Reshaping a nanobody against a CdiI immunity protein

The starting design is a nanobody that lays its three binding loops, CDR1, CDR2 and CDR3, across a patch of helices and loops on a CdiI immunity protein domain-containing protein from Cytophagales. Nothing here is measured in a lab: the structures and every outcome come from computer prediction.

The target: MSLEEQHPSLFQFFAGYFPEADLDGLTDVEVVADFKKKNPQQVVQETQTALKKIPKEDSVLQEIANEANRYFETTEDAWQWVQMIRVELEK

The starting nanobody: QVQLAESGGGLVQPGGSLRLSCSASGGNFTINYWGWYRQAPGKQRELVASIRRGKIETTNYADSVKGRFTISRDNVEKRVYLEMNNLKPEDTAVYYCNAEHLAQLYWGQGTQVTVSS

The two are predicted to dock like this:
Amino acid sequence: MSLEEQHPSLFQFFAGYFPEADLDGLTDVEVVADFKKKNPQQVVQETQTALKKIPKEDSVLQEIANEANRYFETTEDAWQWVQMIRVELEK
Amino acid sequence: QVQLAESGGGLVQPGGSLRLSCSASGGNFTINYWGWYRQAPGKQRELVASIRRGKIETTNYADSVKGRFTISRDNVEKRVYLEMNNLKPEDTAVYYCNAEHLAQLYWGQGTQVTVSS
């Protein structure tokens, strides 16, 4: 099952905000800030909750990385990236 | 801890060229985002150029430097470069190297570029 099917809010977050931001030279920190500005608190909270449910499984993490157009050498790096995105979102 | 060090700044005449370099030390990982920012006296820091590693490498340039500046990287040596050609007085600023690793930002101390006749 795809990320879009299981977690549509996460798909919109990663696929909708991250690849396009590269055209503007944004850091991931800036992408998260932009997402928080453009969305009501309920949407931000839904995304936070969904991020907490992501399992530490390579296939899931690779799909997230692909949708975001990000590269991670290891499953551990991809996992740590997701955790740091969650932390940044909660600030 | 990741530490960034810039080099290559200096005084140059209008129309001249400089090559900035930035190296990362500390940590055993590949940096996937590099940025060059600059700040002139009394102005806000601005993005000059960036390069991001993804499935497709993406570069971005401020409109004021397009066609004159080129960003490039060396993943093996953890370095980023900024080739600056046809320099103008308005390019005078402190240039900062920026790196992002796992949604955390690191900054260098800056290197001065002065373009004056």

Numbering runs sequentially along each chain, without an antibody scheme. All three loops and some framework gather around the target's acidic stretch from Asp22 to Val29. CDR1 and CDR2 also meet the target's loop from Asn69 to Glu73, while CDR3 reaches the helix bearing Trp81 and Met84. Each trial makes one change to the template, the best nanobody so far, and the residues it touches are the target's.

In CDR1, Tyr33 hydrogen-bonds to the backbone of the target's Gly25 and packs against Gly25 and Thr27. Does changing tyrosine 33 to asparagine give better affinity than the template has? No, predicted affinity is far poorer. Asn33 makes no steady contact, probably because it is too short, and the binder's Asn60 and Glu100 each lose a hydrogen bond.

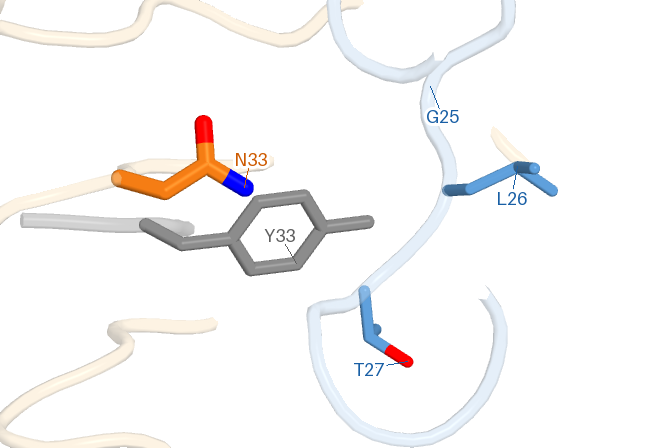
Tyrosine 33 to asparagine beside Gly25, Leu26 and Thr27, with the old side chain gray, the new one orange and target residues blue. These views use one predicted model apiece and draw its polar contacts as dashes; the text counts only contacts that most of the models share.

Arg52 in CDR2 forms salt bridges with the target's Asp22 and Asp28 and hydrogen-bonds to the Leu26 backbone, though it lies against the like-charged Arg70. Is changing arginine 52 to methionine affinity-enhancing, affinity-reducing or neutral? Affinity-reducing, in the prediction. Met52 rests against Asp22 and Arg70, but new contacts elsewhere apparently cannot repay the lost salt bridges and hydrogen bond.

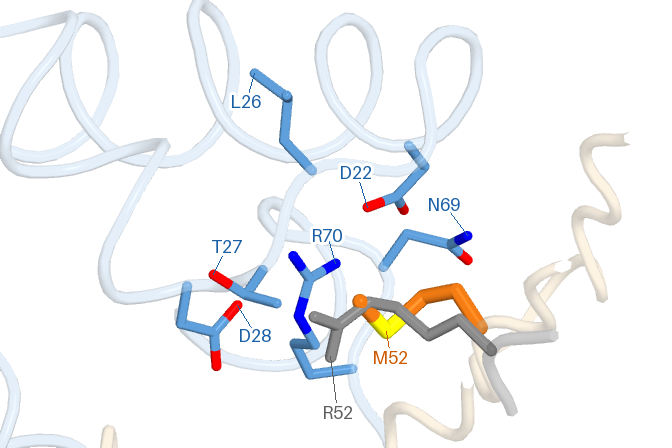
Arginine 52 to methionine, with the target's Asp22, Leu26, Asp28 and Arg70.

His101 in CDR3 has no steady contact with the target. Does changing histidine 101 to arginine reduce affinity? No, it is predicted to raise it. Arg101 forms a salt bridge with the target's Asp77, so a longer, positive side chain seems to put an idle position to work. This change joins the template.

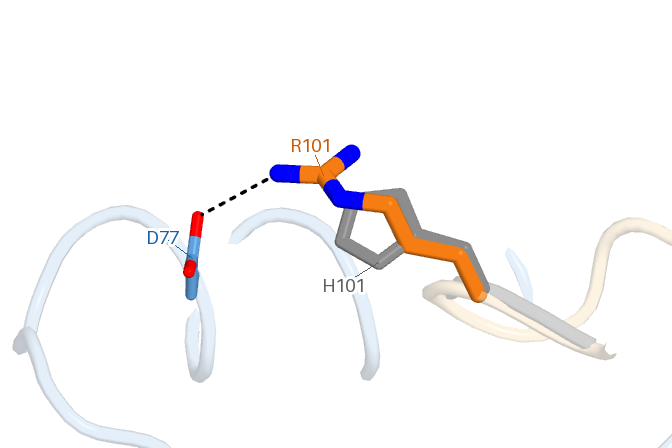
Histidine 101 to arginine, with the target's Asp77.

Next door, Leu102 nestles against the target's Phe72, Asp77, Gln80 and Trp81. What happens to binding on changing leucine 102 to isoleucine? Predicted binding decreases. Ile102 loses Phe72, and the binder's Ala103 leaves the target's Met84. Branching closer to the backbone probably suits this partly aromatic surface less well.

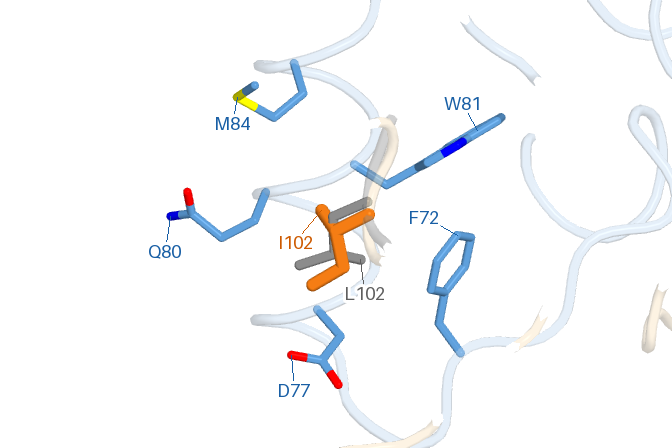
Leucine 102 to isoleucine, with the target's Phe72, Asp77, Gln80 and Trp81.

Asn32 in CDR1 hydrogen-bonds to the backbone of the target's Tyr71. Is changing asparagine 32 to phenylalanine a gain-of-affinity substitution? No, expected affinity drops sharply, and the binder has no convincing placement on the target. The ring may be too bulky here, though that remains a guess.

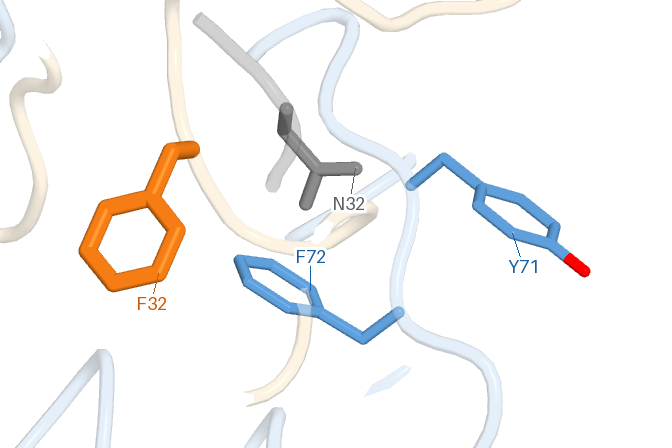
Asparagine 32 to phenylalanine, laid onto the template's pose beside the target's Tyr71 and Phe72.

Tyr33 still bonds to the target's Gly25 and leans on Thr27. Would changing tyrosine 33 to serine strengthen the grip? No, the modelled grip is much weaker. Ser33 has no lasting contact, and several others fall away. Serine keeps a hydroxyl, but presumably holds it too far from Gly25.

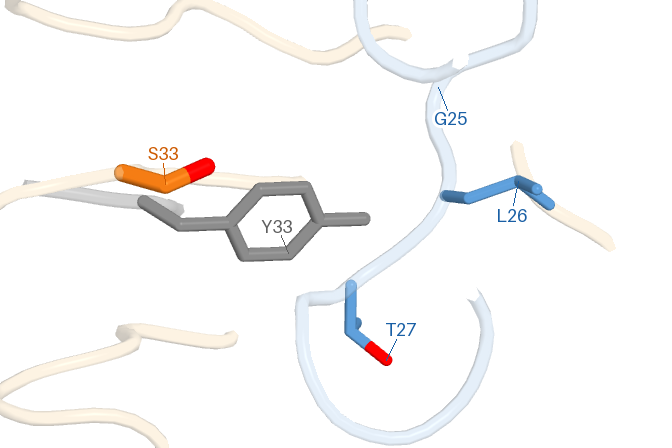
Tyrosine 33 to serine, with the target's Gly25, Leu26 and Thr27.

Gly54 in CDR2 only grazes the target's Asn69, Arg70 and Tyr71. Does changing glycine 54 to proline improve on the template's affinity? No, computed affinity is poorer. Pro54 touches Asn69, but the binder's Arg52, Arg53 and Lys55 each lose a contact, including the backbone bond from Lys55 to Asn69. Proline's rigid ring may distort the loop.

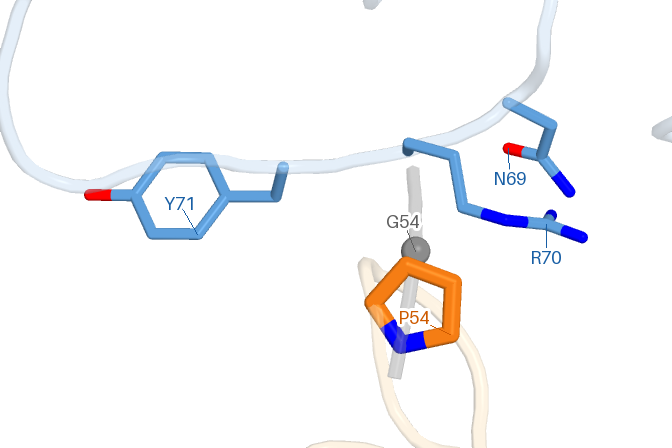
Glycine 54 to proline, with the target's Asn69, Arg70 and Tyr71.

Glu100 in CDR3 sits against the target's Thr27 and Asp28 and hydrogen-bonds to the backbone of Asp28 and Val29, despite sharing Asp28's charge. Does changing glutamate 100 to methionine enhance affinity, reduce it or leave it alone? It greatly reduces predicted affinity, leaving no reliable pose. Methionine removes the repulsion, but the glutamate's hydrogen bonding likely matters more.

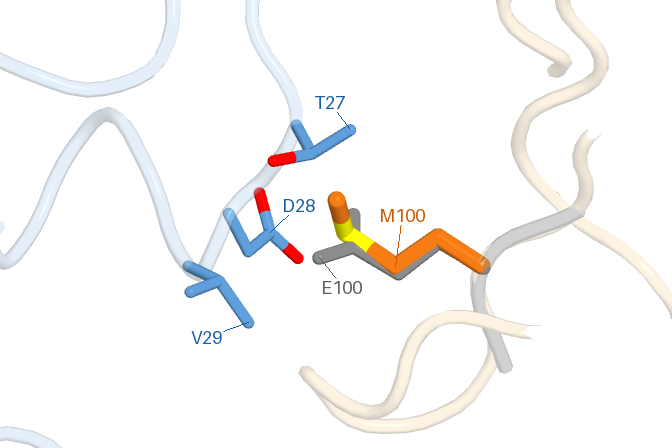
Glutamate 100 to methionine, laid onto the template's pose beside the target's Thr27, Asp28 and Val29.

Leu102 lies against the target's Phe72, Asp77, Gln80 and Trp81. Does changing leucine 102 to glutamate lower affinity? Yes, steeply in the prediction, and the binder's position becomes uncertain. A negative charge is plausibly unwelcome between aromatic rings and an aspartate.

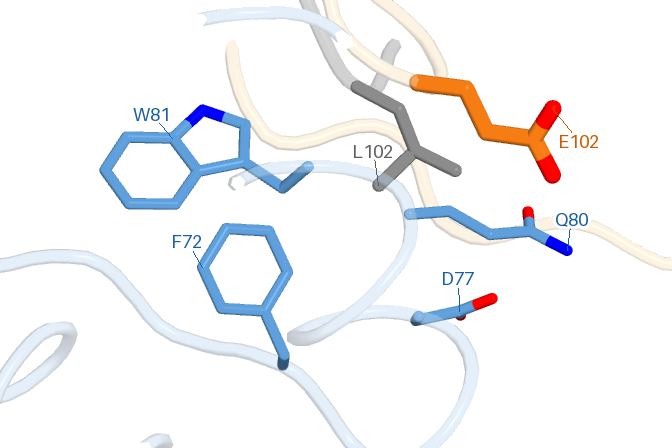
Leucine 102 to glutamate, laid onto the template's pose beside the target's Phe72, Asp77, Gln80 and Trp81.

Tyr33 offers both a hydrogen bond to the target's Gly25 and packing against Gly25 and Thr27. What does changing tyrosine 33 to leucine do to binding? Modelled binding falls a long way. Leu33 keeps Thr27 but cannot bond to Gly25, suggesting that hydrophobic packing alone is not enough.

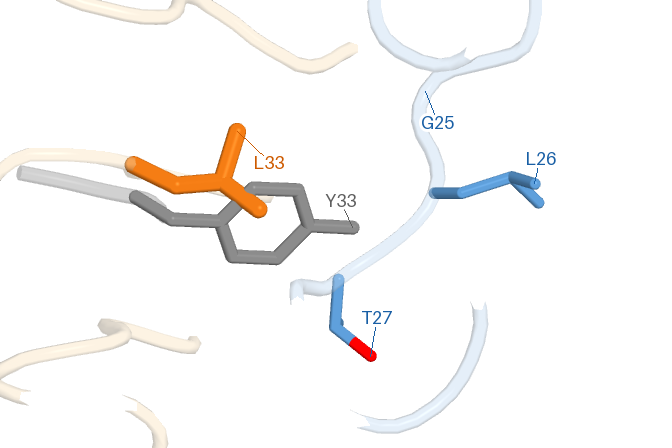
Tyrosine 33 to leucine, with the target's Gly25, Leu26 and Thr27.

Arg53 in CDR2 rests on the target's Tyr71. Does changing arginine 53 to isoleucine gain affinity? Yes, predicted affinity improves, and the change is carried forward. Ile53 has no steady contact. The binder's Tyr33 picks up the target's Leu26, while its Thr30 and Asn32 lose hydrogen bonds, so the contacts do not explain the gain.

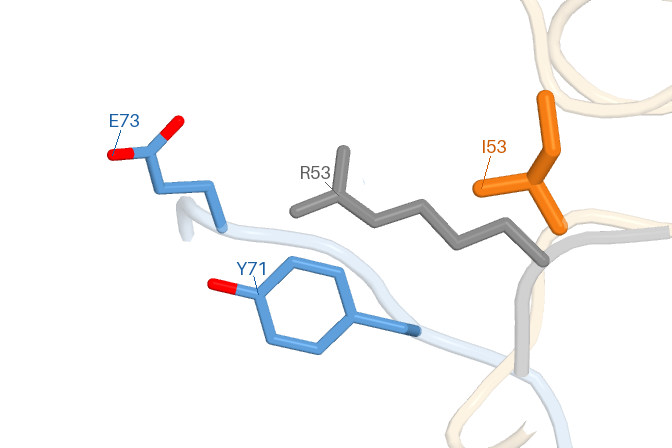
Arginine 53 to isoleucine, with the target's Tyr71 and Glu73.

Arg52 continues to bridge the target's Asp22 and Asp28 and bond to Leu26. Would changing arginine 52 to glycine tighten the hold? No, the computed hold is far weaker. Gly52 makes no steady contact, despite new hydrogen bonds elsewhere. It gives up even the packing that methionine kept, which may explain the larger loss.

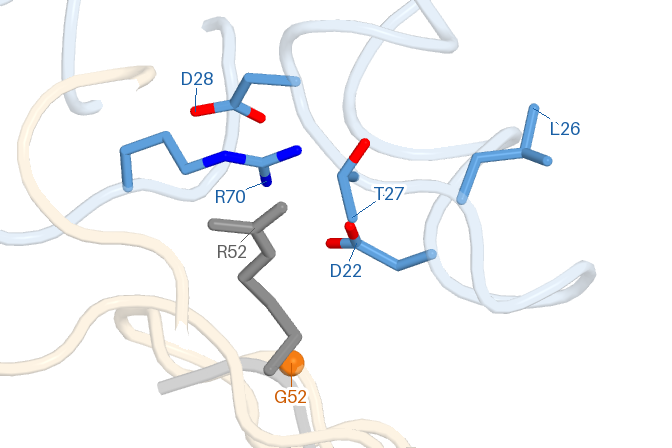
Arginine 52 to glycine, with the target's Asp22, Leu26, Asp28 and Arg70.

Leu102 retains its seat on the target's Phe72, Asp77, Gln80 and Trp81. Does changing leucine 102 to tyrosine give better affinity than the template has? No, expected affinity is poorer. Tyr102 keeps those partners, reaches Met84 and hydrogen-bonds to Asp77. The contacts leave the loss unexplained, a reminder that touching more need not mean fitting better.

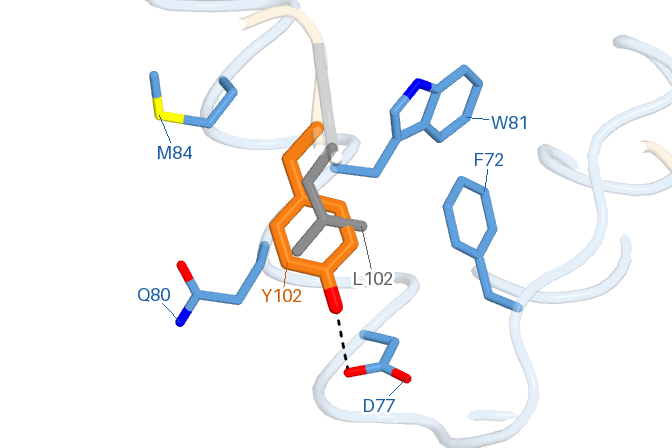
Leucine 102 to tyrosine, with the target's Phe72, Asp77, Gln80, Trp81 and Met84.

Leu105 in CDR3 packs against the target's Thr27 and Val29. Is changing leucine 105 to methionine helpful, harmful or neutral for affinity? Very harmful, by prediction. Met105 keeps only Thr27, and the binder's Tyr33 slips off the target's Leu26. Leucine's branched shape may fit better, though these shifts seem modest for so large a loss.

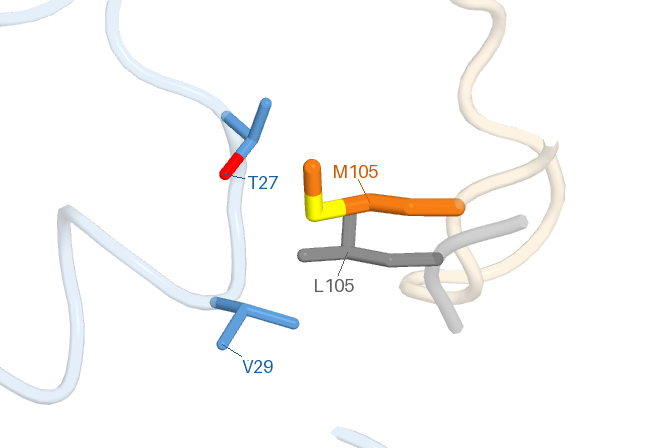
Leucine 105 to methionine, with the target's Thr27 and Val29.

Tyr33 now lies along the target's Gly25, Leu26 and Thr27, still bonded to the Gly25 backbone. Does changing tyrosine 33 to arginine reduce affinity? No, modelled affinity rises, and Arg33 enters the template. It keeps the Gly25 bond and the Thr27 contact, although CDR3 loses its contacts with the target's Val29 and Trp81. Arginine has the reach to donate that bond, and its charge may suit the acidic surroundings, though no salt bridge appears.

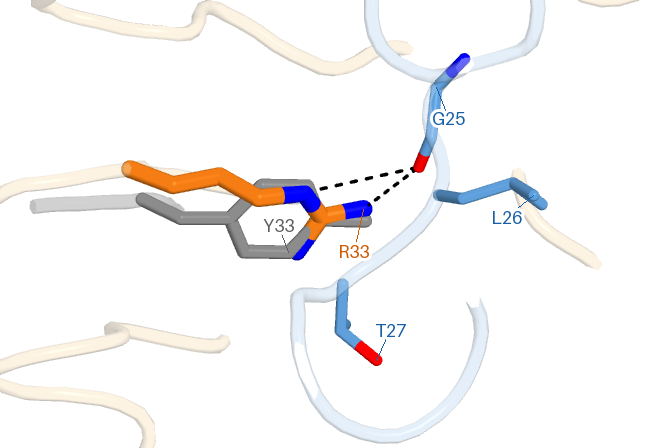
Tyrosine 33 to arginine, with the target's Gly25, Leu26 and Thr27.

Ser50 in CDR2 just brushes the target's Gly25. What happens to binding on changing serine 50 to glycine? Predicted binding stays about level, so the template keeps serine. Gly50 has no steady contact and the binder's Asn60 lets go of the target's Leu23, suggesting that neither interaction contributes much.

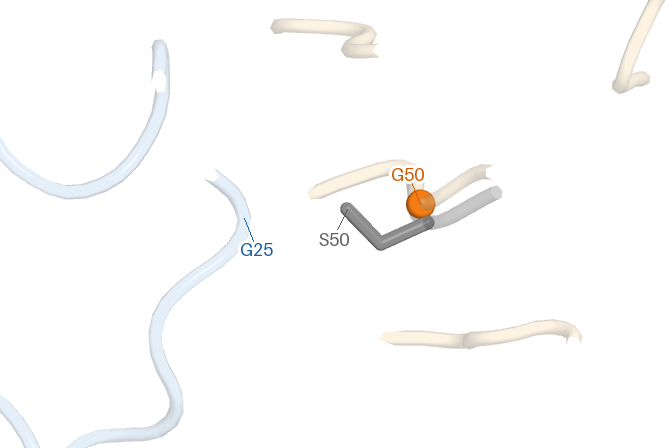
Serine 50 to glycine, with the target's Gly25.

Asn32 now makes only glancing contact with the target's Tyr71 and Phe72. Is changing asparagine 32 to arginine a gain for affinity? No, computed affinity plunges, with no dependable pose. Together with phenylalanine, this suggests there is little room for a large side chain.

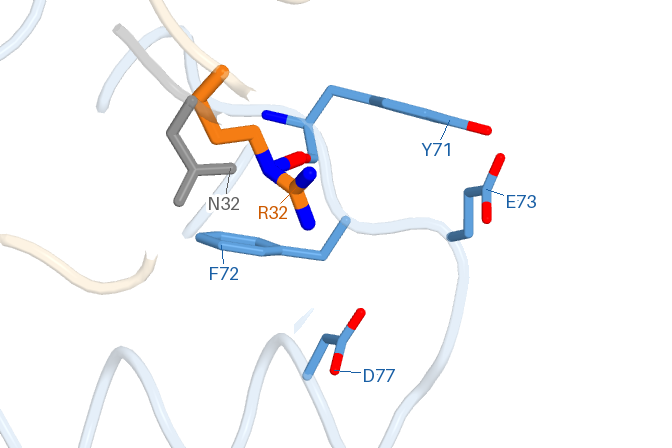
Asparagine 32 to arginine, with the target's Tyr71, Phe72, Glu73 and Asp77.

Ser50 remains at the edge of contact with the target's Gly25. Would changing serine 50 to tyrosine strengthen the grip? No, the predicted grip weakens greatly. Tyr50 hydrogen-bonds to the backbone of Asp22, Leu23 and Gly25, but the binder's Thr58 and Asn60 lose packing against that same stretch. The ring may wedge its neighbors away.

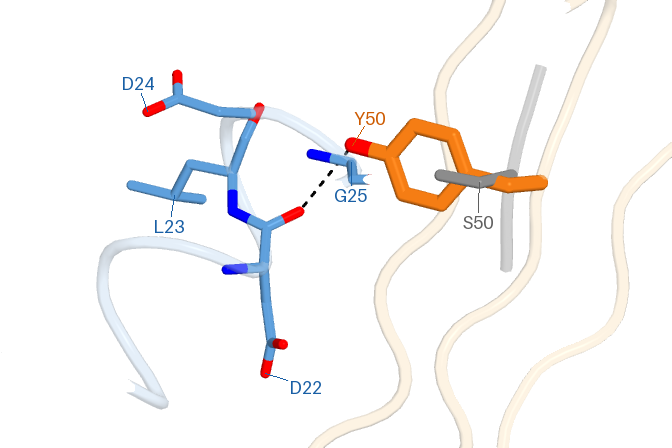
Serine 50 to tyrosine, with the target's Asp22, Leu23, Asp24 and Gly25.

Glu100 lies against the target's Thr27 and like-charged Asp28, bonding to the Asp28 backbone. Does changing glutamate 100 to asparagine improve affinity? No, expected affinity is far poorer, and no trustworthy pose emerges. Asparagine is polar, but probably lacks the reach or charge to hold that backbone as glutamate does.

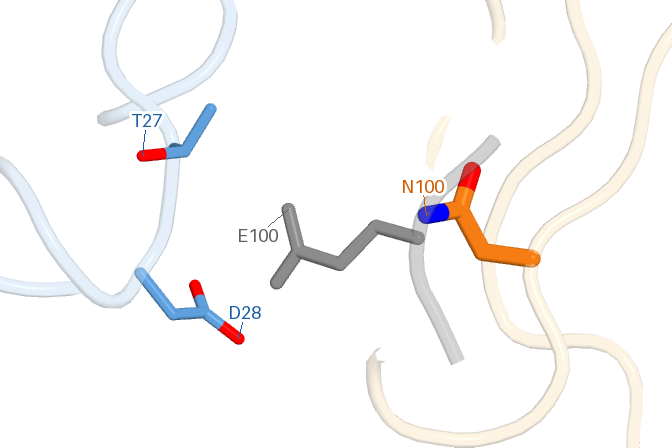
Glutamate 100 to asparagine, laid onto the template's pose beside the target's Thr27 and Asp28.

The best design overall carries histidine 101 to arginine, arginine 53 to isoleucine and tyrosine 33 to arginine. It is predicted to bind far better than the starting nanobody, with a confidently modelled interface.

Its sequence: QVQLAESGGGLVQPGGSLRLSCSASGGNFTINRWGWYRQAPGKQRELVASIRIGKIETTNYADSVKGRFTISRDNVEKRVYLEMNNLKPEDTAVYYCNAERLAQLYWGQGTQVTVSS

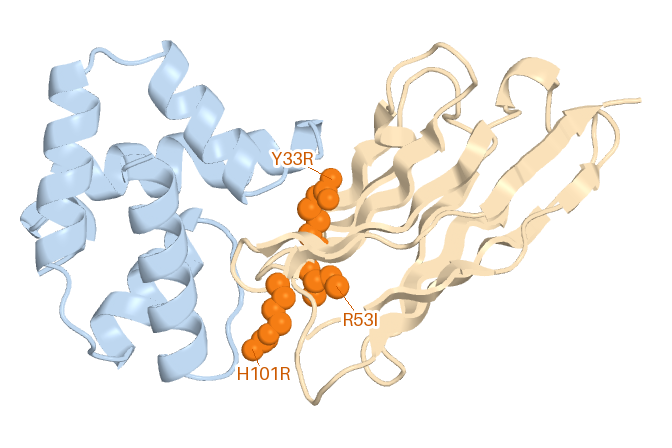
The whole final complex, with the target pale blue, the binder pale orange and the changed side chains as orange spheres.

The predictions favor a binder that meets this acidic target with well-placed arginines: Arg52 between the target's Asp22 and Asp28, Arg101 at Asp77, and Arg33 reaching the Gly25 backbone. Charge is not the whole story, since they also favor keeping the binder's Glu100 against the Asp28 backbone and, for unclear reasons, isoleucine over arginine at 53. Leucine is preferred at binder position 102, against the target's Phe72, and at 105, against Thr27.

On the binder, the predictions argue against short or purely hydrophobic side chains at 33, uncharged replacements at 52 or 100, a negative charge at 102, bulk at 32 or 50, and proline at 54.